# Substitutions in a helical minibinder against a decapod mannose-binding protein

The binder covers a surface of decapod mannose-binding protein made mostly of loops, where aromatic, leucine and proline side chains lie among charged groups. It is a 68-residue minibinder that lays two helices across this patch.

Target sequence: MTNSVVGAYIRRSVGITSTFIRVLIMVDAQREGSQYHFAWKHDGNREYTWNGANGYCSGLGSGWKGVSIETSGESGFINEIVGDAGLPWVWTGGQRKGRDFSWPSGKPFKGLNWSHTGLTGKRQPDNREPGGENCLAILNNFYKDGVKWHDVGCSHQKSIICEKS

Starting binder sequence: NKKKKKKKRKKYLKEIADILEYIAEIIKEIAEKIKNGTASARDIINALKMVKQLIEEIEKFIIAIKKL

In silico complex, binder last:
């Protein structure tokens, strides 16, 4: 009687503890029902093309994608993360589809944090590079403009913020 | 068509020049920080990464010019 109860408790307790530990190791932050993973904390400072970076997020497990930044509050939170990390840039999940950008979440895209300047003093997105600037990155004061969204060539190599909602 | 190509070449060359000027600004700023003892290793690495991306942008403009 007592051995079977203790055995069941131990197995259930170990299972819950193992799942809880895995969540804590992989999840760097939580906000309003989303979990976030900051790739640079886990991958030995690797940088990836946009496709490689988003593939990294998908590889974390079901539901993990490059970050979708859907509200001003989330934008502010993400800006603090990038600024505090001291990184020059990170990828998001944002990608140009036709003329417009979209999020991997499928929720409406709003241009919440586009820079008002770039190299040429023009509002982002400006699609400046030949071959197109089809990927959304957060640049950290790259043009003396603060932590801002820019469209950039998808072949440039950066870290990424992943999100699971 | 010939005028359109010449105008586009001139635009791309101007983009390259603007990028080169910004690279020079980044290099000057990090060099000054090093001389003044205020540059961290992170500052140096970040400046080099920024220059690398800007050079990659120039290369795309050069390729585009060669196709005109």
């Amino acid at each position: 009687m007592t051995n079977s109860v203790v055995g069941a408790y131990i197995r259930r307790s170990v299972g819950i503890t193992s799942t809880f530990i895995r969540v804590l190791i992989m999840v760097d932050a939580q906000r309003e029902g989303s979990q976030y993973h900051f790739a640079w904390k886990h991958d030995g400072n690797r940088e990836y093309t946009w496709n490689g970076a988003n593939g990294y997020c998908s590889g974390l497990g079901s539901g993990w994608k490059g970050v979708s930044i859907e509200t001003s509050g989330e934008s502010g939170f993400i800006n603090e993360i990038v600024g505090d990390a001291g990184l020059p840039w990170v990828w998001t999940g944002g990608q140009r589809k036709g003329r417009d950008f979209s999020w991997p979440s499928g929720k409406p895209f709003k241009g919440l944090n586009w820079s008002h300047t770039g190299l040429t003093g023009k509002r982002q997105p400006d699609n400046r590079e030949p071959g197109g600037e089809n990927c959304l990155a957060i640049l950290n004061n790259f043009y003396k403009d603060g932590v801002k969204w820019h469209d950039v060539g998808c072949s440039h190599q950066k870290s990424i913020i992943c999100e699971k909602s | 068509n010939k005028k359109k190509k010449k105008k586009k070449r001139k635009k791309y060359l101007k983009e390259i020049a603007d990028i080169l000027e910004y690279i020079a600004e980044i290099i000057k700023e990090i060099a000054e920080k090093i001389k003044n003892g205020t540059a961290s290793a992170r500052d140096i690495i970040n400046a080099l990464k920024m220059v690398k991306q800007l050079i990659e942008e120039i290369e795309k403009f050069i390729i585009a010019i060669k196709k005109l």

All structures and substitution effects here come from computational prediction, not measurement. Each mutant is built on and compared with the reference, the best design so far. Substitutions are always in the binder, and residues numbered above 68 always belong to the target.

## 1. D18L

D18L is computed to be favorable and becomes the reference. On helix 1, the aspartate only grazes target L119, while leucine lightly touches both L119 and T120. A nonpolar side chain probably suits the neighboring target leucine better than a carboxylate does.

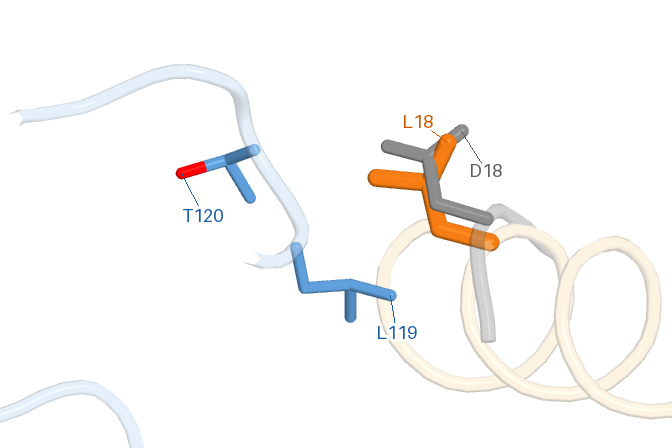
D18L beside target L119 and T120, with the old side chain gray, the new one orange and target residues blue. Throughout, dashed lines are the polar contacts of just the one model drawn; the text counts only contacts that most of the models share.

## 2. E56G

With E56G, computed binding goes down, so E56 stays. Glycine loses the hydrogen bond from helix 2 to target H156 and may also loosen the helix. A new contact between binder Y12 and target P130 evidently does not compensate.

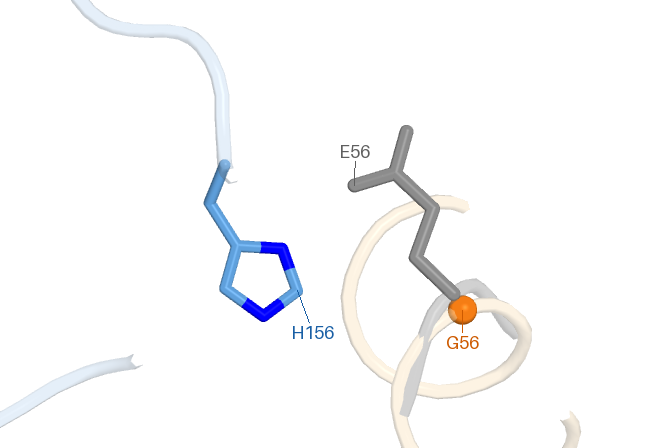
E56G beside target H156.

## 3. N46Q

N46Q is predicted to be strongly deleterious and is dropped. The helix 2 asparagine hydrogen-bonds to the backbone of target G86 and rests against P88. The mutant cannot be placed reliably on the target, so its contacts are unknown, but one extra methylene may spoil a closely spaced backbone interaction.

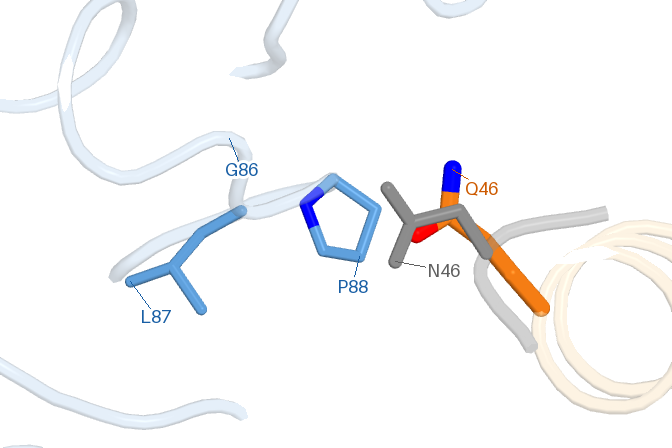
N46Q with target G86, L87 and P88.

## 4. E57H

Computed binding falls sharply with E57H, and the reference stands. On helix 2, E57 forms a salt bridge with target R128 while lying close to the like-charged E129. Histidine hydrogen-bonds to E129 but gives up the bridge, which suggests that pairing with R128 matters more than relieving the repulsion.

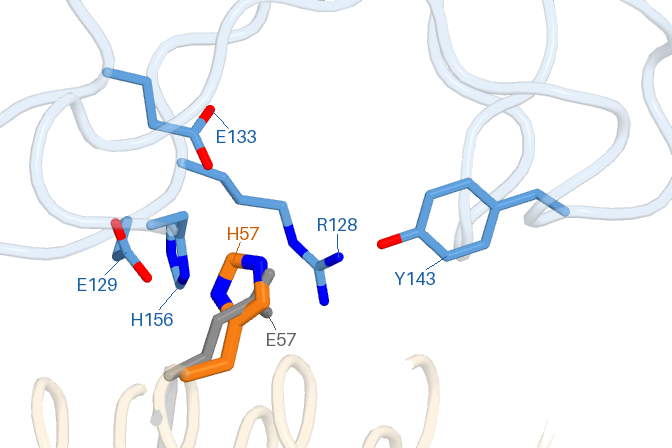
E57H among target R128, E129, E133, Y143 and H156.

## 5. K60D

K60D is computed to be highly unfavorable and is not kept. The helix 2 lysine makes a salt bridge with target E129 and a hydrogen bond to S155. Aspartate loses both and sets a negative charge beside E129, probably turning attraction into repulsion.

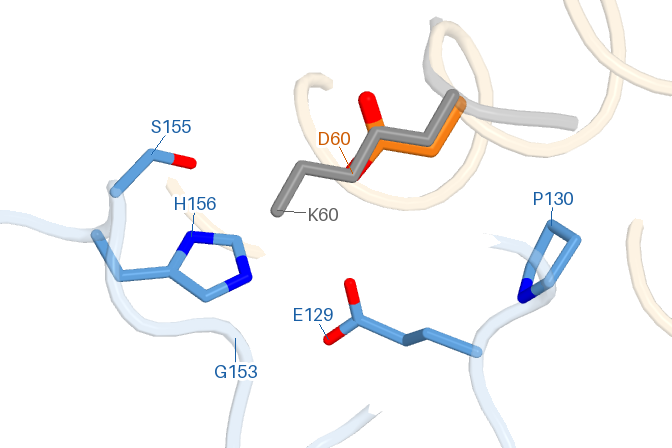
K60D near target E129, P130 and S155.

## 6. Y22M

Y22M is predicted to be beneficial and joins D18L in the reference. The helix 1 tyrosine touches target L119, F142 and Y143 and hydrogen-bonds to the F142 backbone. Methionine keeps only the packing against the two aromatic residues. Meanwhile binder M50 gains target P88 and W89, binder E15 gains T120, and binder K49 leaves W89. The flexible side chain may let both helices settle better.

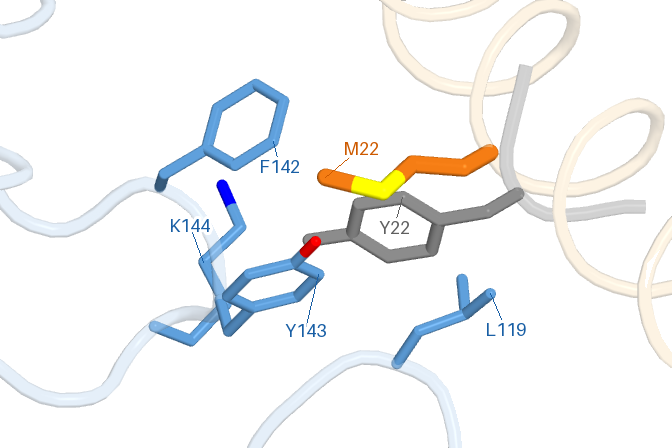
Y22M with target L119, F142, Y143 and K144.

## 7. E56R+A64L

For E56R+A64L, computed binding goes down steeply, and neither helix 2 substitution is kept. Arginine loses the hydrogen bond to target H156, while leucine meets P130 as alanine does. Binder E15 also loses packing against target T120 and R128. The lost hydrogen bond echoes E56G, but either substitution could be responsible.

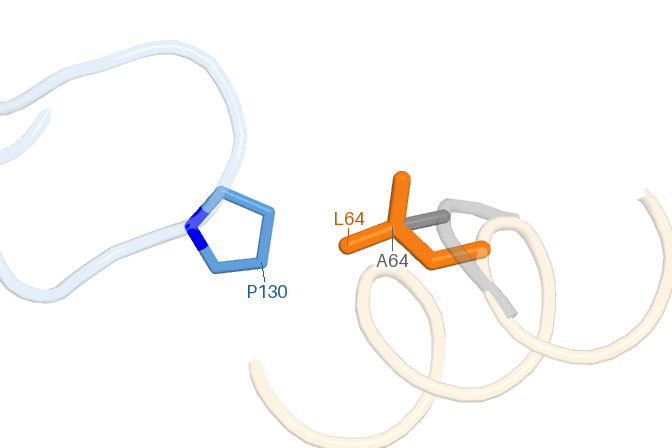
A64L beside target P130.

## 8. L18V

L18V is computed to be strongly unfavorable, so leucine stays. In the current reference, L18 lies against target L119 and T120. Valine reaches only L119, and binder E15 also loses T120. Leucine's extra length seems important for covering this loop, and valine is also less suited to a helix.

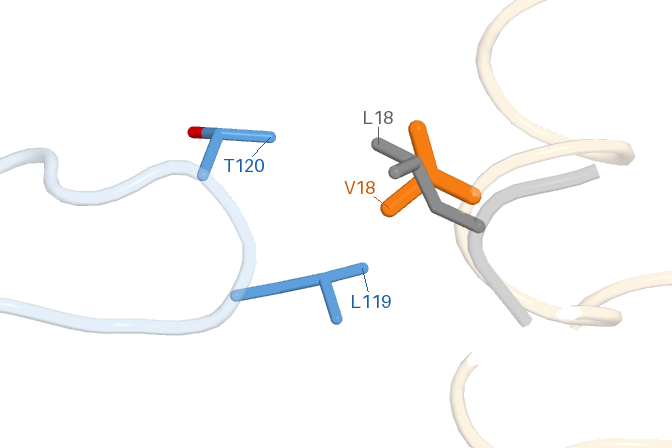
L18V beside target L119 and T120.

## 9. E29W+M50F

E29W+M50F is predicted to be severely deleterious and is discarded. Tryptophan on helix 1 replaces a salt bridge to target K144 with simple packing. Phenylalanine on helix 2 keeps target P88, W89 and F142 and adds N140 and N141, yet binder L18 and I19 both lose L119. Added bulk at either site may displace helix 1.

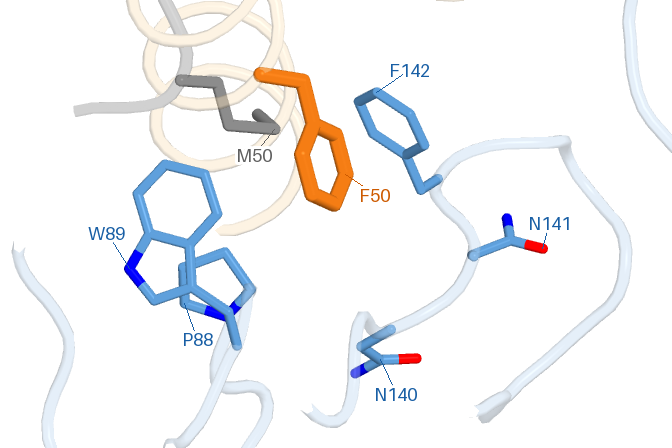
M50F among target P88, W89, N140, N141 and F142.

## 10. E29D

E29D is predicted to be neutral, leaving the reference unchanged. The shorter aspartate loses the salt bridge to target K144, but binder E25, one turn away, takes it up. This exchange may explain why the loss is tolerated.

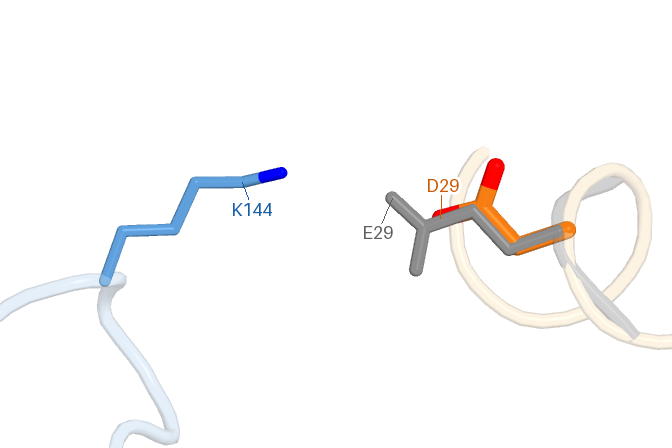
E29D beside target K144.

## 11. K60N+F61Y

Computed binding goes up with K60N+F61Y, and both enter the reference. Asparagine trades lysine's links to target E129 and S155 for a hydrogen bond to E129. Next to it on helix 2, tyrosine retains P130, adds packing against E129 and hydrogen-bonds to R128, which loses its salt bridge with binder E15. Binder M22 also reaches target L119. Neutral polar groups appear to suit this charged loop, though the gain cannot be assigned to either substitution.

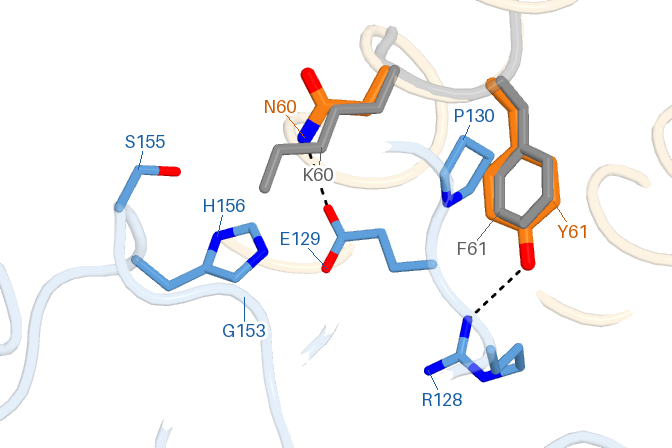
K60N+F61Y near target R128, E129, P130 and S155.

## 12. Q53F

Q53F leaves computed binding about level and is not adopted. The helix 2 glutamine lies against target W89 and H156 and hydrogen-bonds to K158. Phenylalanine keeps the packing and swaps the hydrogen bond for contact with F142, apparently an even trade.

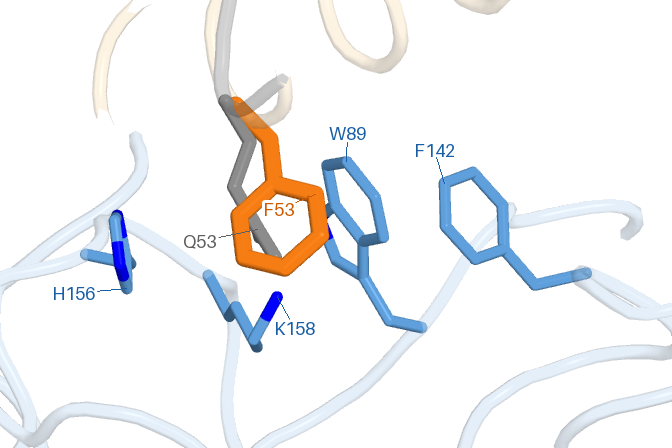
Q53F among target W89, F142, H156 and K158.

## 13. Q53F+N60S

Q53F+N60S is predicted to be neutral, and the reference holds. Phenylalanine makes the same contacts as it does alone, while serine preserves the hydrogen bond to target E129 and also rests against it. At least alongside F53, either small polar residue seems adequate at position 60.

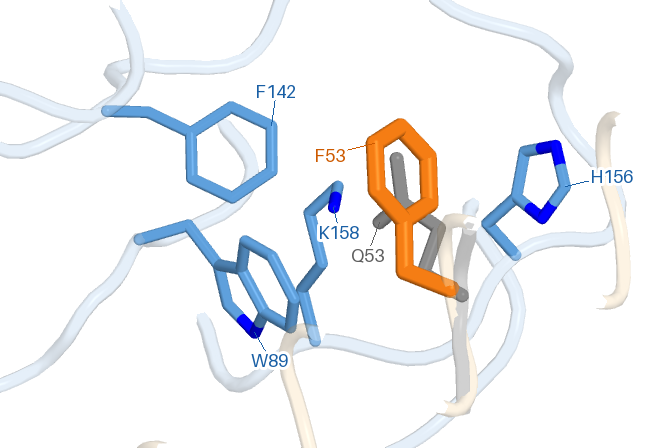
Q53F in the double mutant, with target W89, F142, H156 and K158.

## 14. I19V

With I19V, computed binding is essentially unchanged, so I19 remains. Both side chains reach target L119 from helix 1, suggesting that isoleucine's extra carbon is dispensable. Binder Y61 loses its packing against target E129 at no evident cost.

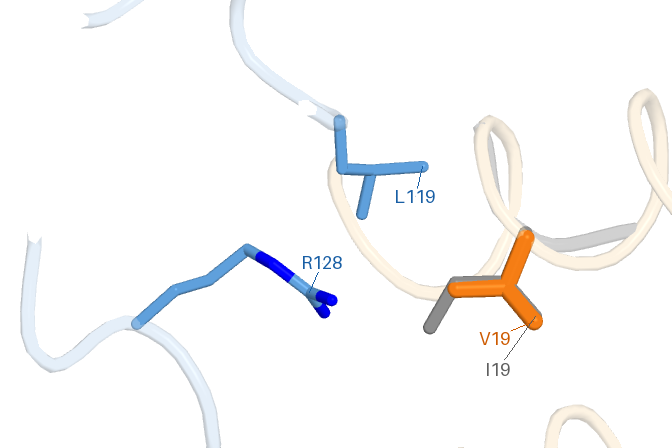
I19V with target L119 and R128.

## 15. E15L+N46R

E15L+N46R is computed to be very unfavorable and is set aside. On helix 1, leucine only brushes target L119, T120 and R128, whereas glutamate sits against T120. Arginine keeps P88 but bonds to the backbones of L87 and N140 instead of G86. Binder M50 loses P88 and W89, and binder M22 loses L119. As with N46Q, a longer residue may fit poorly, although E15L could contribute.

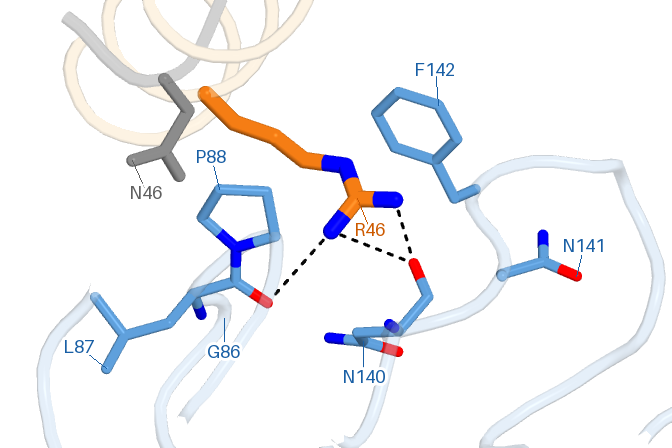
N46R near target G86, L87, P88 and N140.

## 16. Q53I

Q53I is predicted to be deleterious, and glutamine stays. Isoleucine still touches target W89 and H156, but loses the K158 hydrogen bond without reaching F142 as phenylalanine does. Binder K52 also loses its hydrogen bond to target Q157. These polar losses probably go uncompensated.

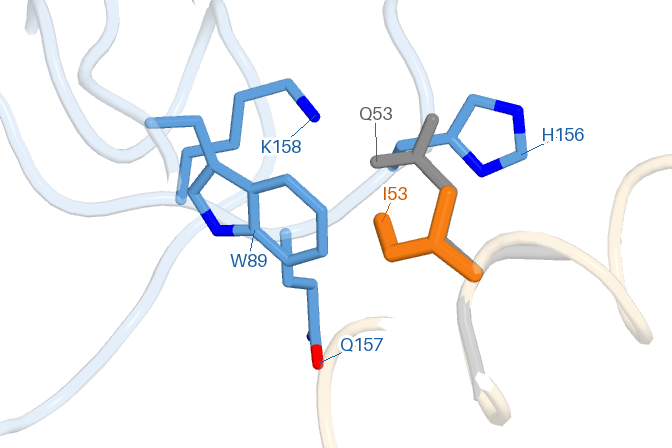
Q53I with target W89, H156, Q157 and K158.

## 17. E57I+Y61F

E57I+Y61F sends computed binding far down and is not carried forward. Isoleucine still touches target E129 and phenylalanine P130, but both the salt bridge and the hydrogen bond to R128 disappear. Binder E15 regains its bridge to R128, while binder L18 and I19 lose L119. The result agrees with E57H in pointing to R128, without separating the two substitutions.

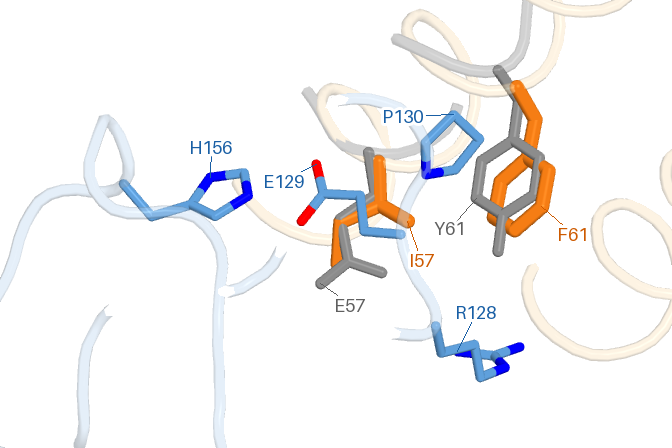
E57I+Y61F with target R128, E129, P130 and H156.

## 18. M22Y+Q53E

M22Y+Q53E is computed to be unfavorable, so the reference is retained. Tyrosine recovers its hydrogen bond to the target F142 backbone but loses L119, and glutamate keeps W89 and H156 while forming a salt bridge with K158. Binder M50 loses P88 and W89, and binder K52 loses Q157. Undoing the packing gained with Y22M may outweigh the new polar contacts, though Q53E is untested alone.

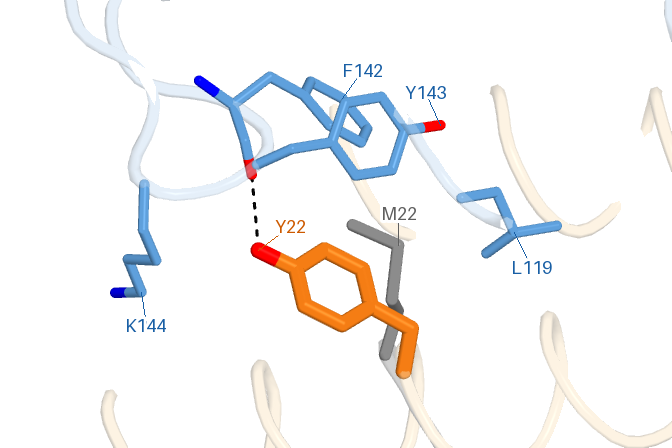
M22Y with target L119, F142, Y143 and K144.

## 19. Q53Y

Q53Y is predicted to be neutral and is not adopted. Like phenylalanine, tyrosine lies against target W89, F142 and H156 and gives up the K158 hydrogen bond. Broader aromatic packing again seems to offset that loss.

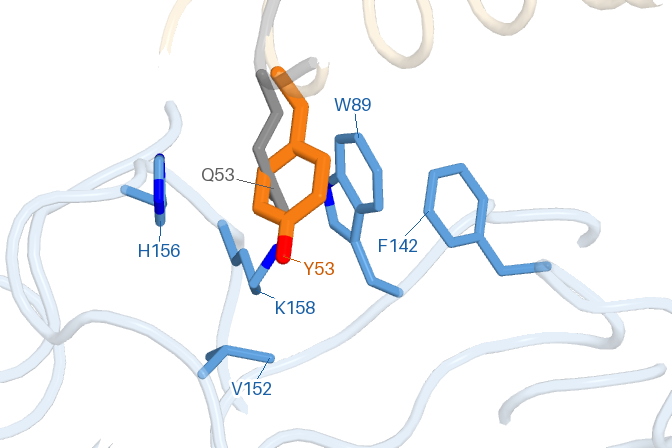
Q53Y among target W89, F142, V152, H156 and K158.

## The final design and what the target wants

The best design is D18L+Y22M+K60N+F61Y. Its interface is modelled with confidence, and its predicted binding is far better than that of the starting design.

Final binder sequence: NKKKKKKKRKKYLKEIALILEMIAEIIKEIAEKIKNGTASARDIINALKMVKQLIEEIENYIIAIKKL

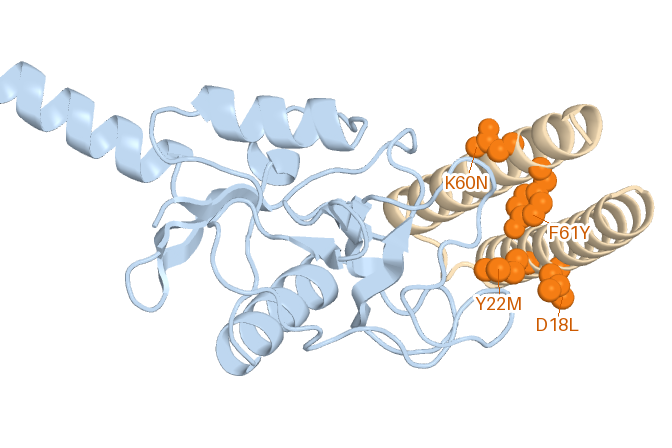
The final complex, with the target pale blue, the binder pale orange and side chains that differ from the start as orange spheres.

On helix 1, the predictions favor nonpolar coverage of target L119, T120, F142 and Y143: leucine at binder position 18, isoleucine or valine at 19, and methionine at 22. An acid at 29 or 25 can pair with target K144.

On helix 2, they favor asparagine at 46 against the target G86 backbone, glutamate at 56 for H156, and glutamate at 57 for R128. Asparagine or serine at 60, together with tyrosine at 61, suits the target loop from R128 to P130. Methionine at 50 spans target P88, W89 and F142, while position 53 accepts glutamine, phenylalanine or tyrosine.

The predictions argue against valine at 18, longer residues at 46, isoleucine at 53, removing the acids at 56 or 57, and an acid at 60 facing target E129. Enlarging 29 and 50 together is also disfavored. Extra contacts at one position are a poor guide when packing is lost elsewhere along the two helices.